Target, the leucine-responsive regulatory protein from Pseudomonadota: MMSIDEVDRKLLARLKIDGRASVTTLSGVLGLARGTVQSRLTRLIEARVIKRFTVELNAPEAHDLVCAVMMIEVRGNTANSVQKALQRMPEITSLHRTCGVWDLVVEIETTNLVEFDGILARIRELPGVSNSETCPLLRQIG

Starting binder, a nanobody (VHH) numbered sequentially along its chain: DVQLQASGGGSVQAGGSLRLSCVASQNVFGNNLAGWYRQVPGSQRERVALIFLKQTGYAGSVEGRFTISRDNAKNSIYLQMNNLKPEDSAVYYCRADYRRDYWGQGTQVTVSS

Co-folded model of the target and the binder:
């Protein structure tokens, strides 16, 4: 298991804010030599501590998405089979096990209401799903 | 428990118009997926129109002719059906996806040539 020190954590924290920050910018902000920044960044990427760089859109297409969180209750011995079925659904962007009344929580993202209705139905029809609750995600604040 | 009551169906000549109403016993349409479906005997129920927040969606066969709307103050959704065709004849059901599926009892629409 790769050890991440305080320098690495500061570098990662800054990249979470500005993923296109140059080595020069990172060097200045963090008070580190450019070679140190480059060496640390290369190591973090090669070790897959940084999985990928991506973009966060503020485009109209992102605002037209239908987004929701769905909490799912499953019958005791079916959680693994339901989980596997959910993992095959591309509309599901996040899947977690939980404890308490609910067993699974998923995030759903679709491009239109017909797809949204269809994915809700498919989830509820999975063998073992006994109850569910869907909460729309209106506007991202953070 | 949530009850949905559909109304506004009837008989009309081709080219005519009807407005369907669906009243809920509590506020379930505001922030939830809702819509209208229709069924001809012997066939599966088909999606006609959906509404969710600011977005609407329609079956291709009714797009441009039907309009879904919502009135949160009256706990209601509506389906305005214009330029009706004989193939629009069906029982129309309203639906609300409020934690689970709730369905209205249906209202018959009959369009004659």

The site centres on a helical face of the target, where hydrophobic Leu113, Val114, Phe116 and Leu120 sit alongside charged Asp117 and Arg124. Next to it are strand residues such as Val66, Asn131 and Pro136, and loop residues Asp64, Leu65 and Leu138. The nanobody starts with CDR1 and CDR2 against the hydrophobic parts, while CDR3 supplies salt bridges.

All structures here are modelled, and every verdict on binding is a prediction from the computed interface, not a measurement. Each mutant is made from the best design so far, the parent, and compared with it.

## Mutant 1: positions 33, 50 and 101

Here's the takeaway for p.Leu33Ile+p.Leu50Gly+p.Asp101Phe: predicted binding deteriorates sharply. In the parent, Leu33 in CDR1 rests against target Phe116 and Asp117, Leu50 in CDR2 covers target Leu113 and Val114, and Asp101 in CDR3 forms a salt bridge with target Arg124. The swaps reshape the first side chain, remove the second and take the charge off the third. The mutant has no reliable docking geometry, and no single swap can be blamed. The parent stays.

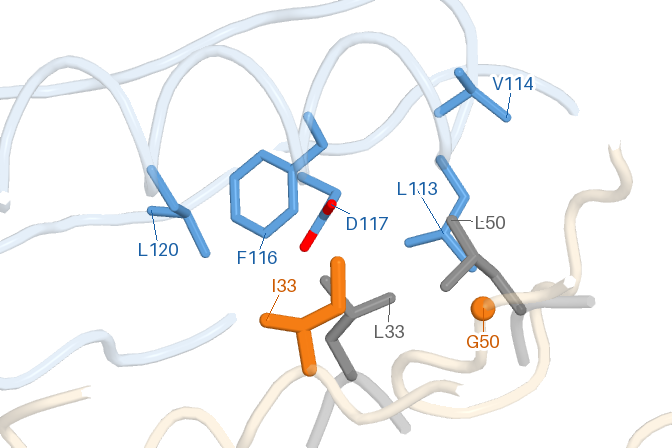
The swaps p.Leu33Ile+p.Leu50Gly near target Leu113, Val114, Phe116, Asp117 and Leu120, with old side chains gray, new ones orange and target residues blue. The close-ups each come from a single predicted structure, whose polar contacts are dashed; only those that persist from model to model count as bonds in the text.

## Mutant 2: position 99

The outcome of p.Arg99Asp is a predicted loss of binding to the target. The parent's Arg99, in CDR3, lies against target Glu133 and pairs with its charge. Aspartate would put one acid near another, so repulsion is a plausible cause, though the mutant's placement is too uncertain to confirm it. The swap is dropped.

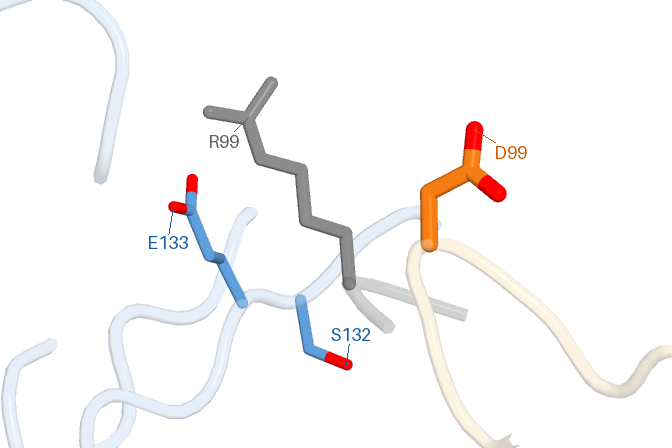
Position 99 with p.Arg99Asp, beside target Ser132 and Glu133.

## Mutant 3: position 33

For p.Leu33Ala, predicted affinity for the target is much worse. Alanine keeps just a methyl group where the binder's leucine reaches target Phe116 and Asp117, and no dependable complex emerges. The likely cost is a gap against the helix. Leu33 stays.

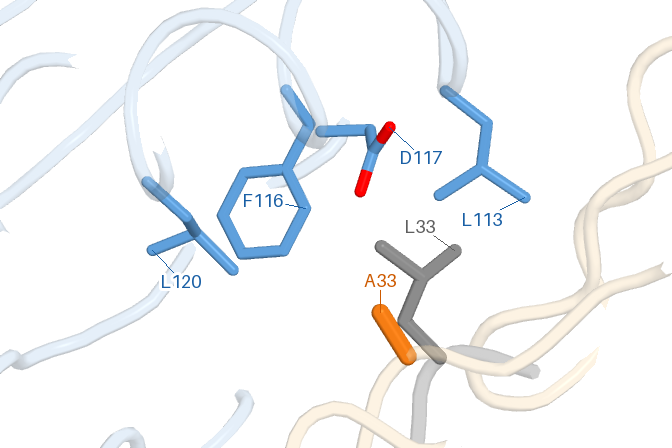
The p.Leu33Ala swap with target Leu113, Phe116, Asp117 and Leu120.

## Mutant 4: position 55

With p.Gln55Tyr, the binder is predicted to be on par with the parent. Gln55 in CDR2 touches target Leu113. Tyrosine keeps that contact, extends to target Leu65 and Val66, and hydrogen-bonds to the Leu65 backbone. Meanwhile binder Leu50 loses touch with target Val114, which may offset the gains. There is room for a ring here, but the swap isn't kept.

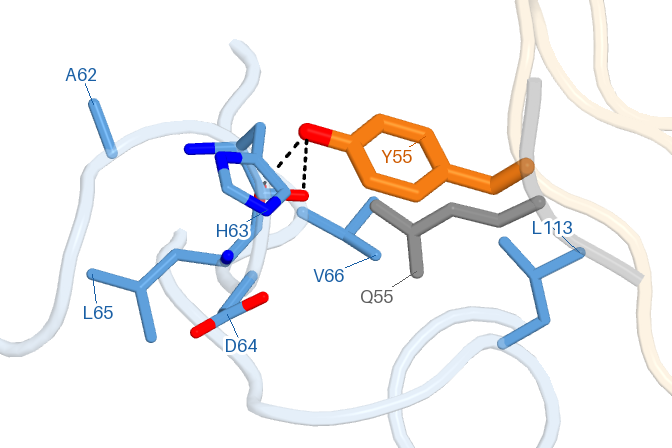
The p.Gln55Tyr swap near target Asp64, Leu65, Val66 and Leu113.

## Mutant 5: position 57

The takeaway for p.Gly57Glu is that predicted binding improves. Gly57 in CDR2 only grazes target Leu113, whereas glutamate lies against both Leu113 and Val114. Elsewhere, the binder's framework Arg47 gives up its packing against target Asp117, and binder Arg95 no longer sits close to the like-charged target Arg124. Either the added reach or the eased repulsion could help, and the contacts don't say which feature of glutamate matters. This mutant becomes the parent.

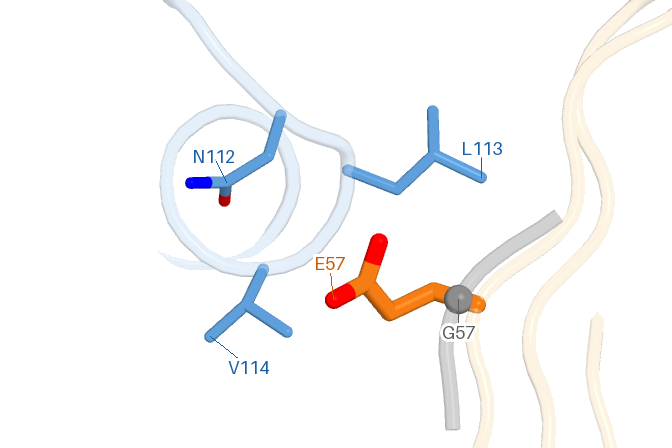
The p.Gly57Glu swap beside target Asn112, Leu113 and Val114.

## Mutant 6: position 33

The outcome of p.Leu33Tyr is a large predicted loss of binding. In this parent, binder Leu33 sits against target Asp117, and with tyrosine the nanobody has no well-defined position on the target. A long, rigid ring may be too much for the space. Since alanine also fares badly, the position seems to need a particular fit. The parent is unchanged.

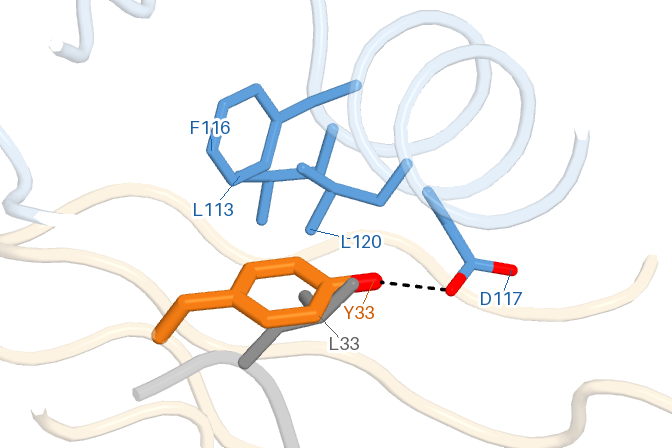
The p.Leu33Tyr swap among target Leu113, Phe116, Asp117 and Leu120.

## Mutant 7: positions 56, 95 and 99

For p.Thr56Gly+p.Arg95Thr+p.Arg99Pro, expected affinity falls steeply. Thr56 in CDR2 only brushes target Leu113, but the CDR3 arginines form salt bridges, Arg95 with target Asp117 and Arg99 with target Glu133. Neither threonine nor proline can replace those charges, and glycine and proline may also alter the loops' shapes. The mutant can't be placed reliably and the effects can't be separated. All three swaps are dropped.

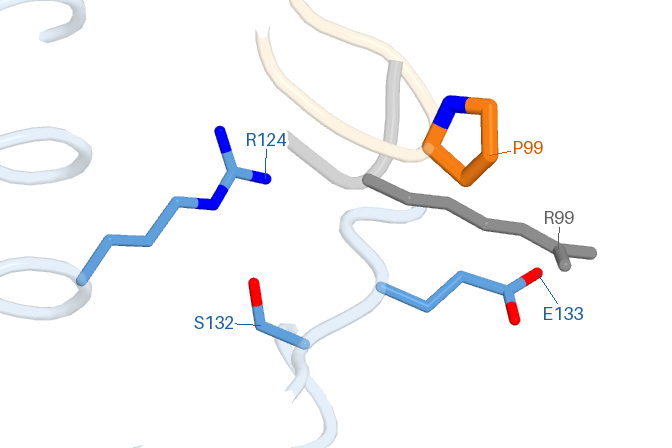
The p.Arg99Pro swap, overlaid on the parent's pose, with target Arg124, Ser132 and Glu133.

## Mutant 8: position 33

With p.Leu33Glu, the binder is predicted to be far poorer than the parent. The swap puts a carboxylate where leucine meets target Asp117, on an otherwise largely hydrophobic stretch of helix. No convincing bound arrangement results. Charge repulsion and the cost of burying an acid probably add to the loss of leucine's shape, so Leu33 is retained.

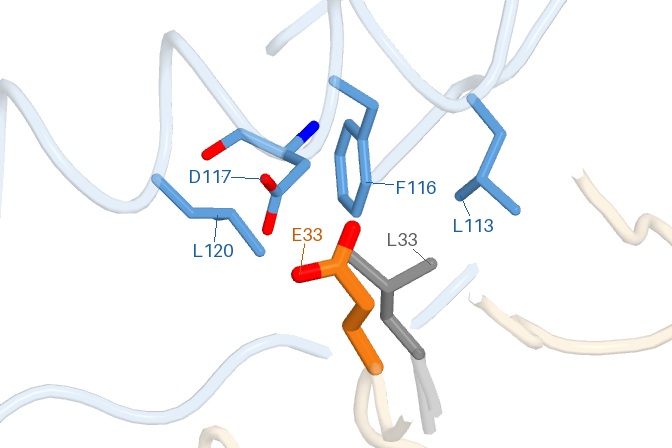
The p.Leu33Glu swap shown with target Leu113, Phe116, Asp117 and Leu120.

## Mutant 9: positions 97, 98 and 99

Here's the takeaway for p.Asp97Val+p.Tyr98Met+p.Arg99Asn: modelled binding improves. In CDR3, Asp97 gives up its salt bridge with target Arg124, and valine only skims target Asp117, Leu120 and Arg124. Tyr98 has no consistent contact, while Met98 hydrogen-bonds to target Arg124 through its own backbone. Asn99 trades the salt bridge with target Glu133 for a hydrogen bond to target Asn131.

Beyond the loop, binder Leu33 gains contact with target Leu113, and binder Glu57 hydrogen-bonds to that residue's backbone, although binder Arg95 is back near target Arg124. The interface may be seating better as a whole, but no one swap can take the credit. All three carry forward into the new parent.

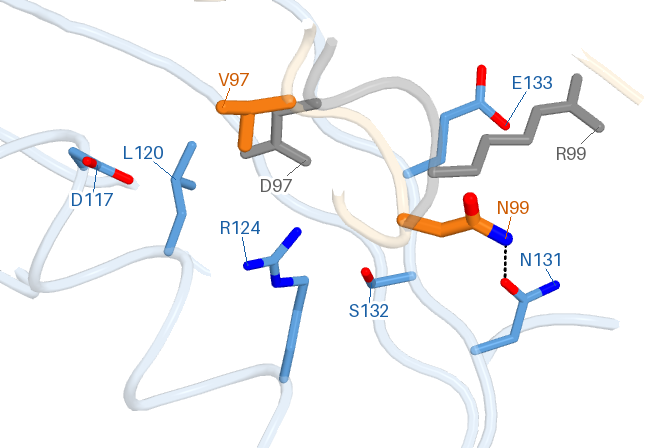
The swaps p.Asp97Val+p.Arg99Asn with target Asp117, Leu120, Arg124, Asn131 and Glu133.

## Mutant 10: position 95

The outcome of p.Arg95His is a large loss of predicted binding. Binder Arg95 forms a salt bridge with target Asp117 while sitting close to the positive target Arg124. Histidine is shorter and mostly neutral, so it would ease the repulsion but probably lose the bridge. It yields no trustworthy pose, which suggests the bridge is well worth that repulsion. Arg95 stays.

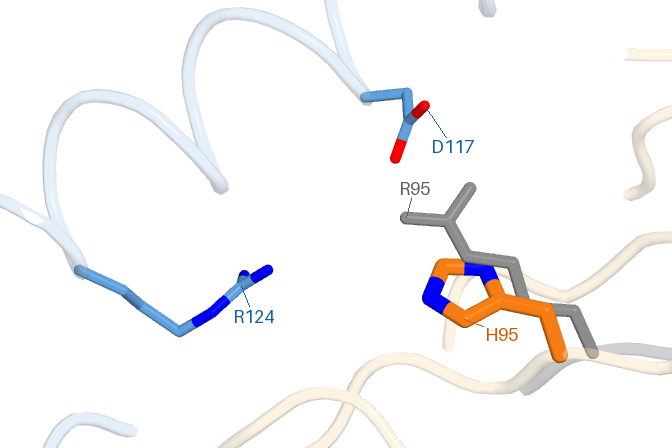
The p.Arg95His swap near target Asp117 and Arg124.

## Mutant 11: position 33

For p.Leu33Val, computed affinity is much worse. Binder Leu33 now touches target Leu113 as well as Asp117. Valine is hydrophobic too, but it is shorter and branches right next to the backbone, and the mutant has no settled placement. Hydrophobicity alone appears insufficient here, and the swap is discarded.

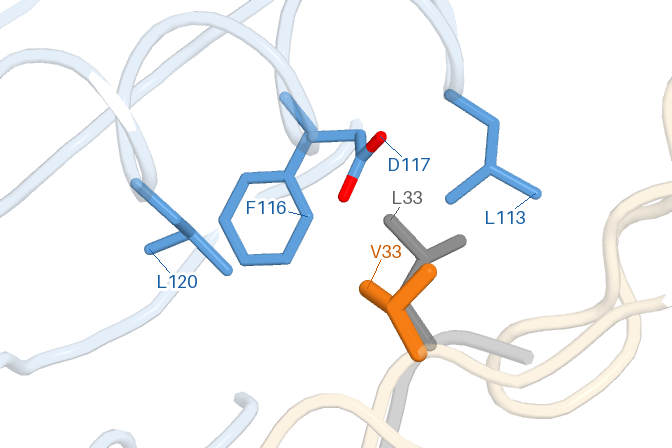
The p.Leu33Val swap alongside target Leu113, Phe116, Asp117 and Leu120.

## Mutant 12: position 30

With p.Gly30Glu, the binder is predicted to match the parent. Neither glycine nor glutamate makes a lasting target contact from this CDR1 position, so the new charge presumably faces solvent. The parent keeps Gly30.

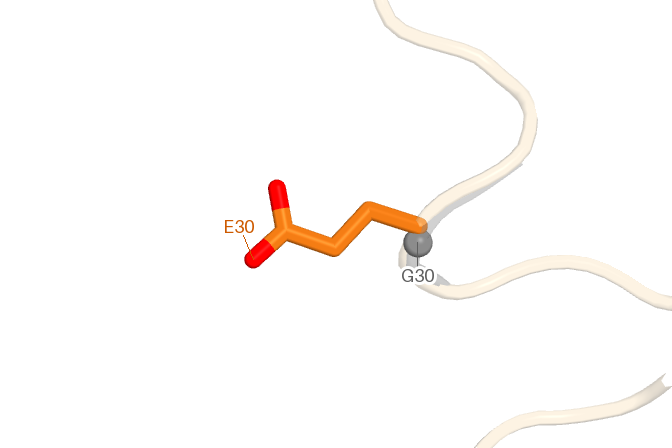
The p.Gly30Glu swap, with no target residue near enough to draw.

## Mutant 13: position 53

The takeaway for p.Leu53Gly is that predicted binding improves. Leu53 in CDR2 leans on target Pro136 and Leu138, which glycine hardly reaches. The gains come elsewhere: the backbone of binder Asn31 hydrogen-bonds to target Thr134, binder Leu33 reaches target Leu120, and binder Phe52 meets target Ala68. Removing the bulk, or freeing the backbone, may let the neighbouring residues settle closer. This mutant becomes the parent.

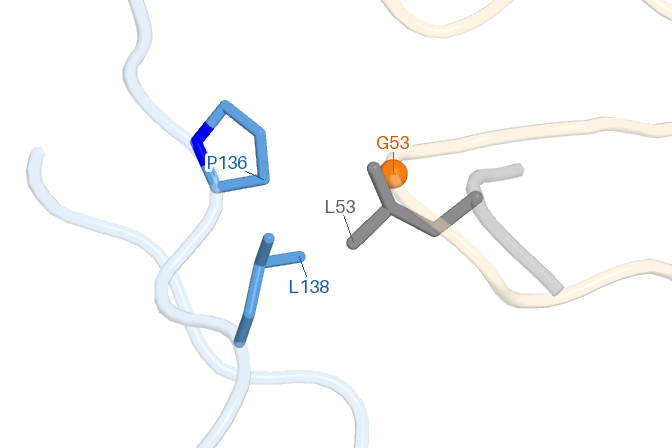
The p.Leu53Gly swap beside target Pro136 and Leu138.

## Mutant 14: position 33

The outcome of p.Leu33Ile, this time on its own, is a large predicted loss of binding. The parent's leucine nestles among target Leu113, Phe116, Asp117 and Leu120, while isoleucine keeps only Asp117. Binder Asn31 and Gln55 also lose their hydrogen bonds to target Thr134 and the target Asp64 backbone, and binder Lys54 leaves target Leu138. Binder Glu57 picks up target Val114, but that is little compensation.

The two side chains are isomers, so this points to shape: leucine branches farther from the backbone, apparently where this surface has room. Leu33 stays.

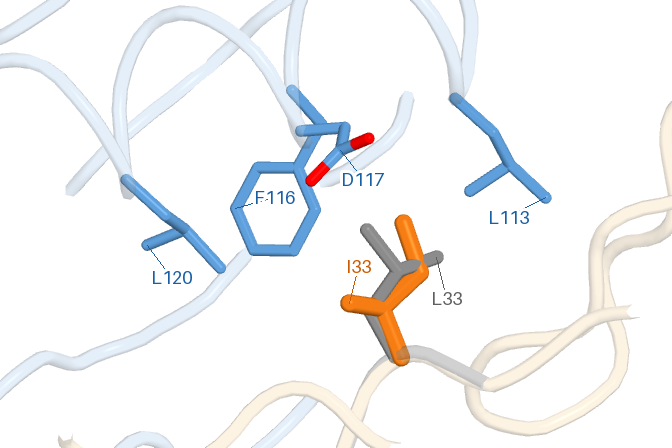
The p.Leu33Ile swap with target Leu113, Phe116, Asp117 and Leu120.

## Mutant 15: position 57

For p.Glu57Leu, predicted affinity worsens. Binder Glu57 both touches target Leu113 and hydrogen-bonds to its backbone. Leucine contacts target Leu113 and Val114, but its side chain can't make that bond. The link from binder Asn31 to target Thr134 also goes, as does the contact of binder Leu33 with target Phe116. With glutamate outranking both glycine and leucine, this position seems to suit reach combined with a polar tip. Glu57 stays.

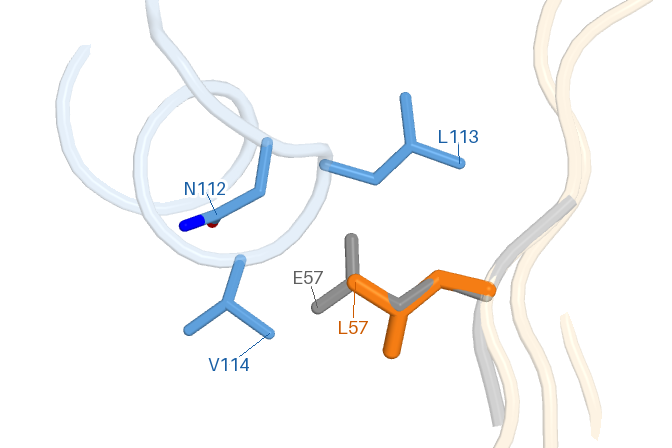
The p.Glu57Leu swap near target Asn112, Leu113 and Val114.

## Mutant 16: position 30

With p.Gly30Glu on the current parent, predicted binding is again about level. Binder position 30 now grazes target Pro136, whether it holds glycine or glutamate. It seems too peripheral for this swap to matter, and the parent stands.

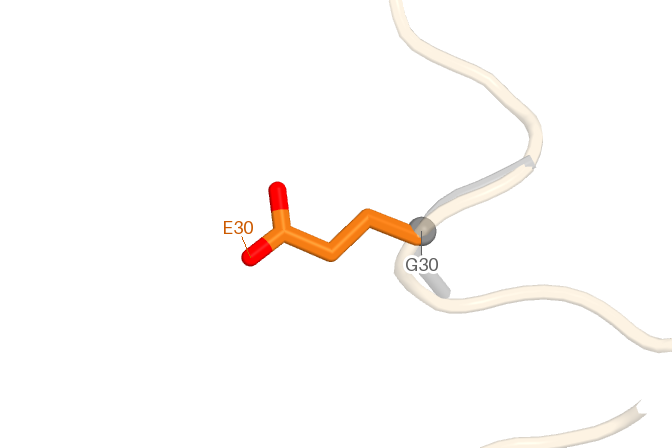
Position 30 with p.Gly30Glu, with no target residue close enough to be shown.

## The best design and what the target wants

The best design is mutant 13, which carries p.Leu53Gly+p.Gly57Glu+p.Asp97Val+p.Tyr98Met+p.Arg99Asn. It is predicted to bind far better than the starting nanobody, and its interface is modelled with confidence.

Final sequence: DVQLQASGGGSVQAGGSLRLSCVASQNVFGNNLAGWYRQVPGSQRERVALIFGKQTEYAGSVEGRFTISRDNAKNSIYLQMNNLKPEDSAVYYCRAVMNRDYWGQGTQVTVSS

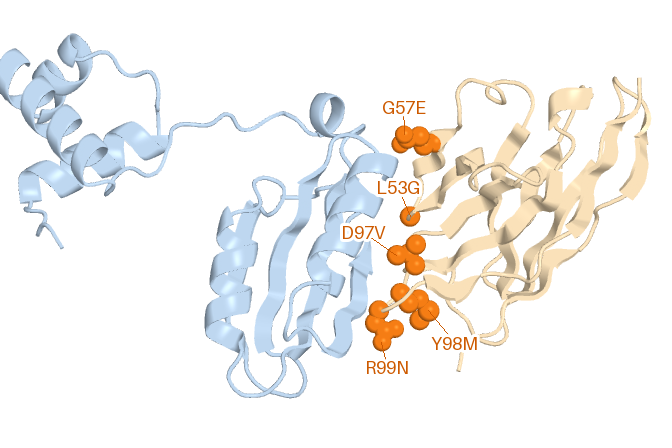
The whole final complex, with the target pale blue, the binder pale orange and side chains that differ from the start as orange spheres.

The predictions favor a closely fitted hydrophobic centre. Binder position 33 wants leucine against target Leu113, Phe116, Asp117 and Leu120. Binder Leu50 and Phe52 extend that patch, with Phe52 reaching target Val66, Ala68 and Pro136, though neither is tested alone.

Around the centre, they favor arginine at binder position 95 for target Asp117, glutamate at 57 for the target Leu113 backbone, and glycine over leucine at 53. In CDR3, binder Val97, Met98 and Asn99 are favored as a set, with hydrogen bonds to target Arg124 and Asn131, while binder Asp101 keeps its salt bridge to Arg124. Binder position 55 accepts glutamine or tyrosine, and 30 accepts glycine or glutamate.

The swaps to avoid, on these predictions, are anything smaller, aromatic, acidic or beta-branched at binder position 33, histidine at 95, leucine at 57, and aspartate at 99 where it would face target Glu133.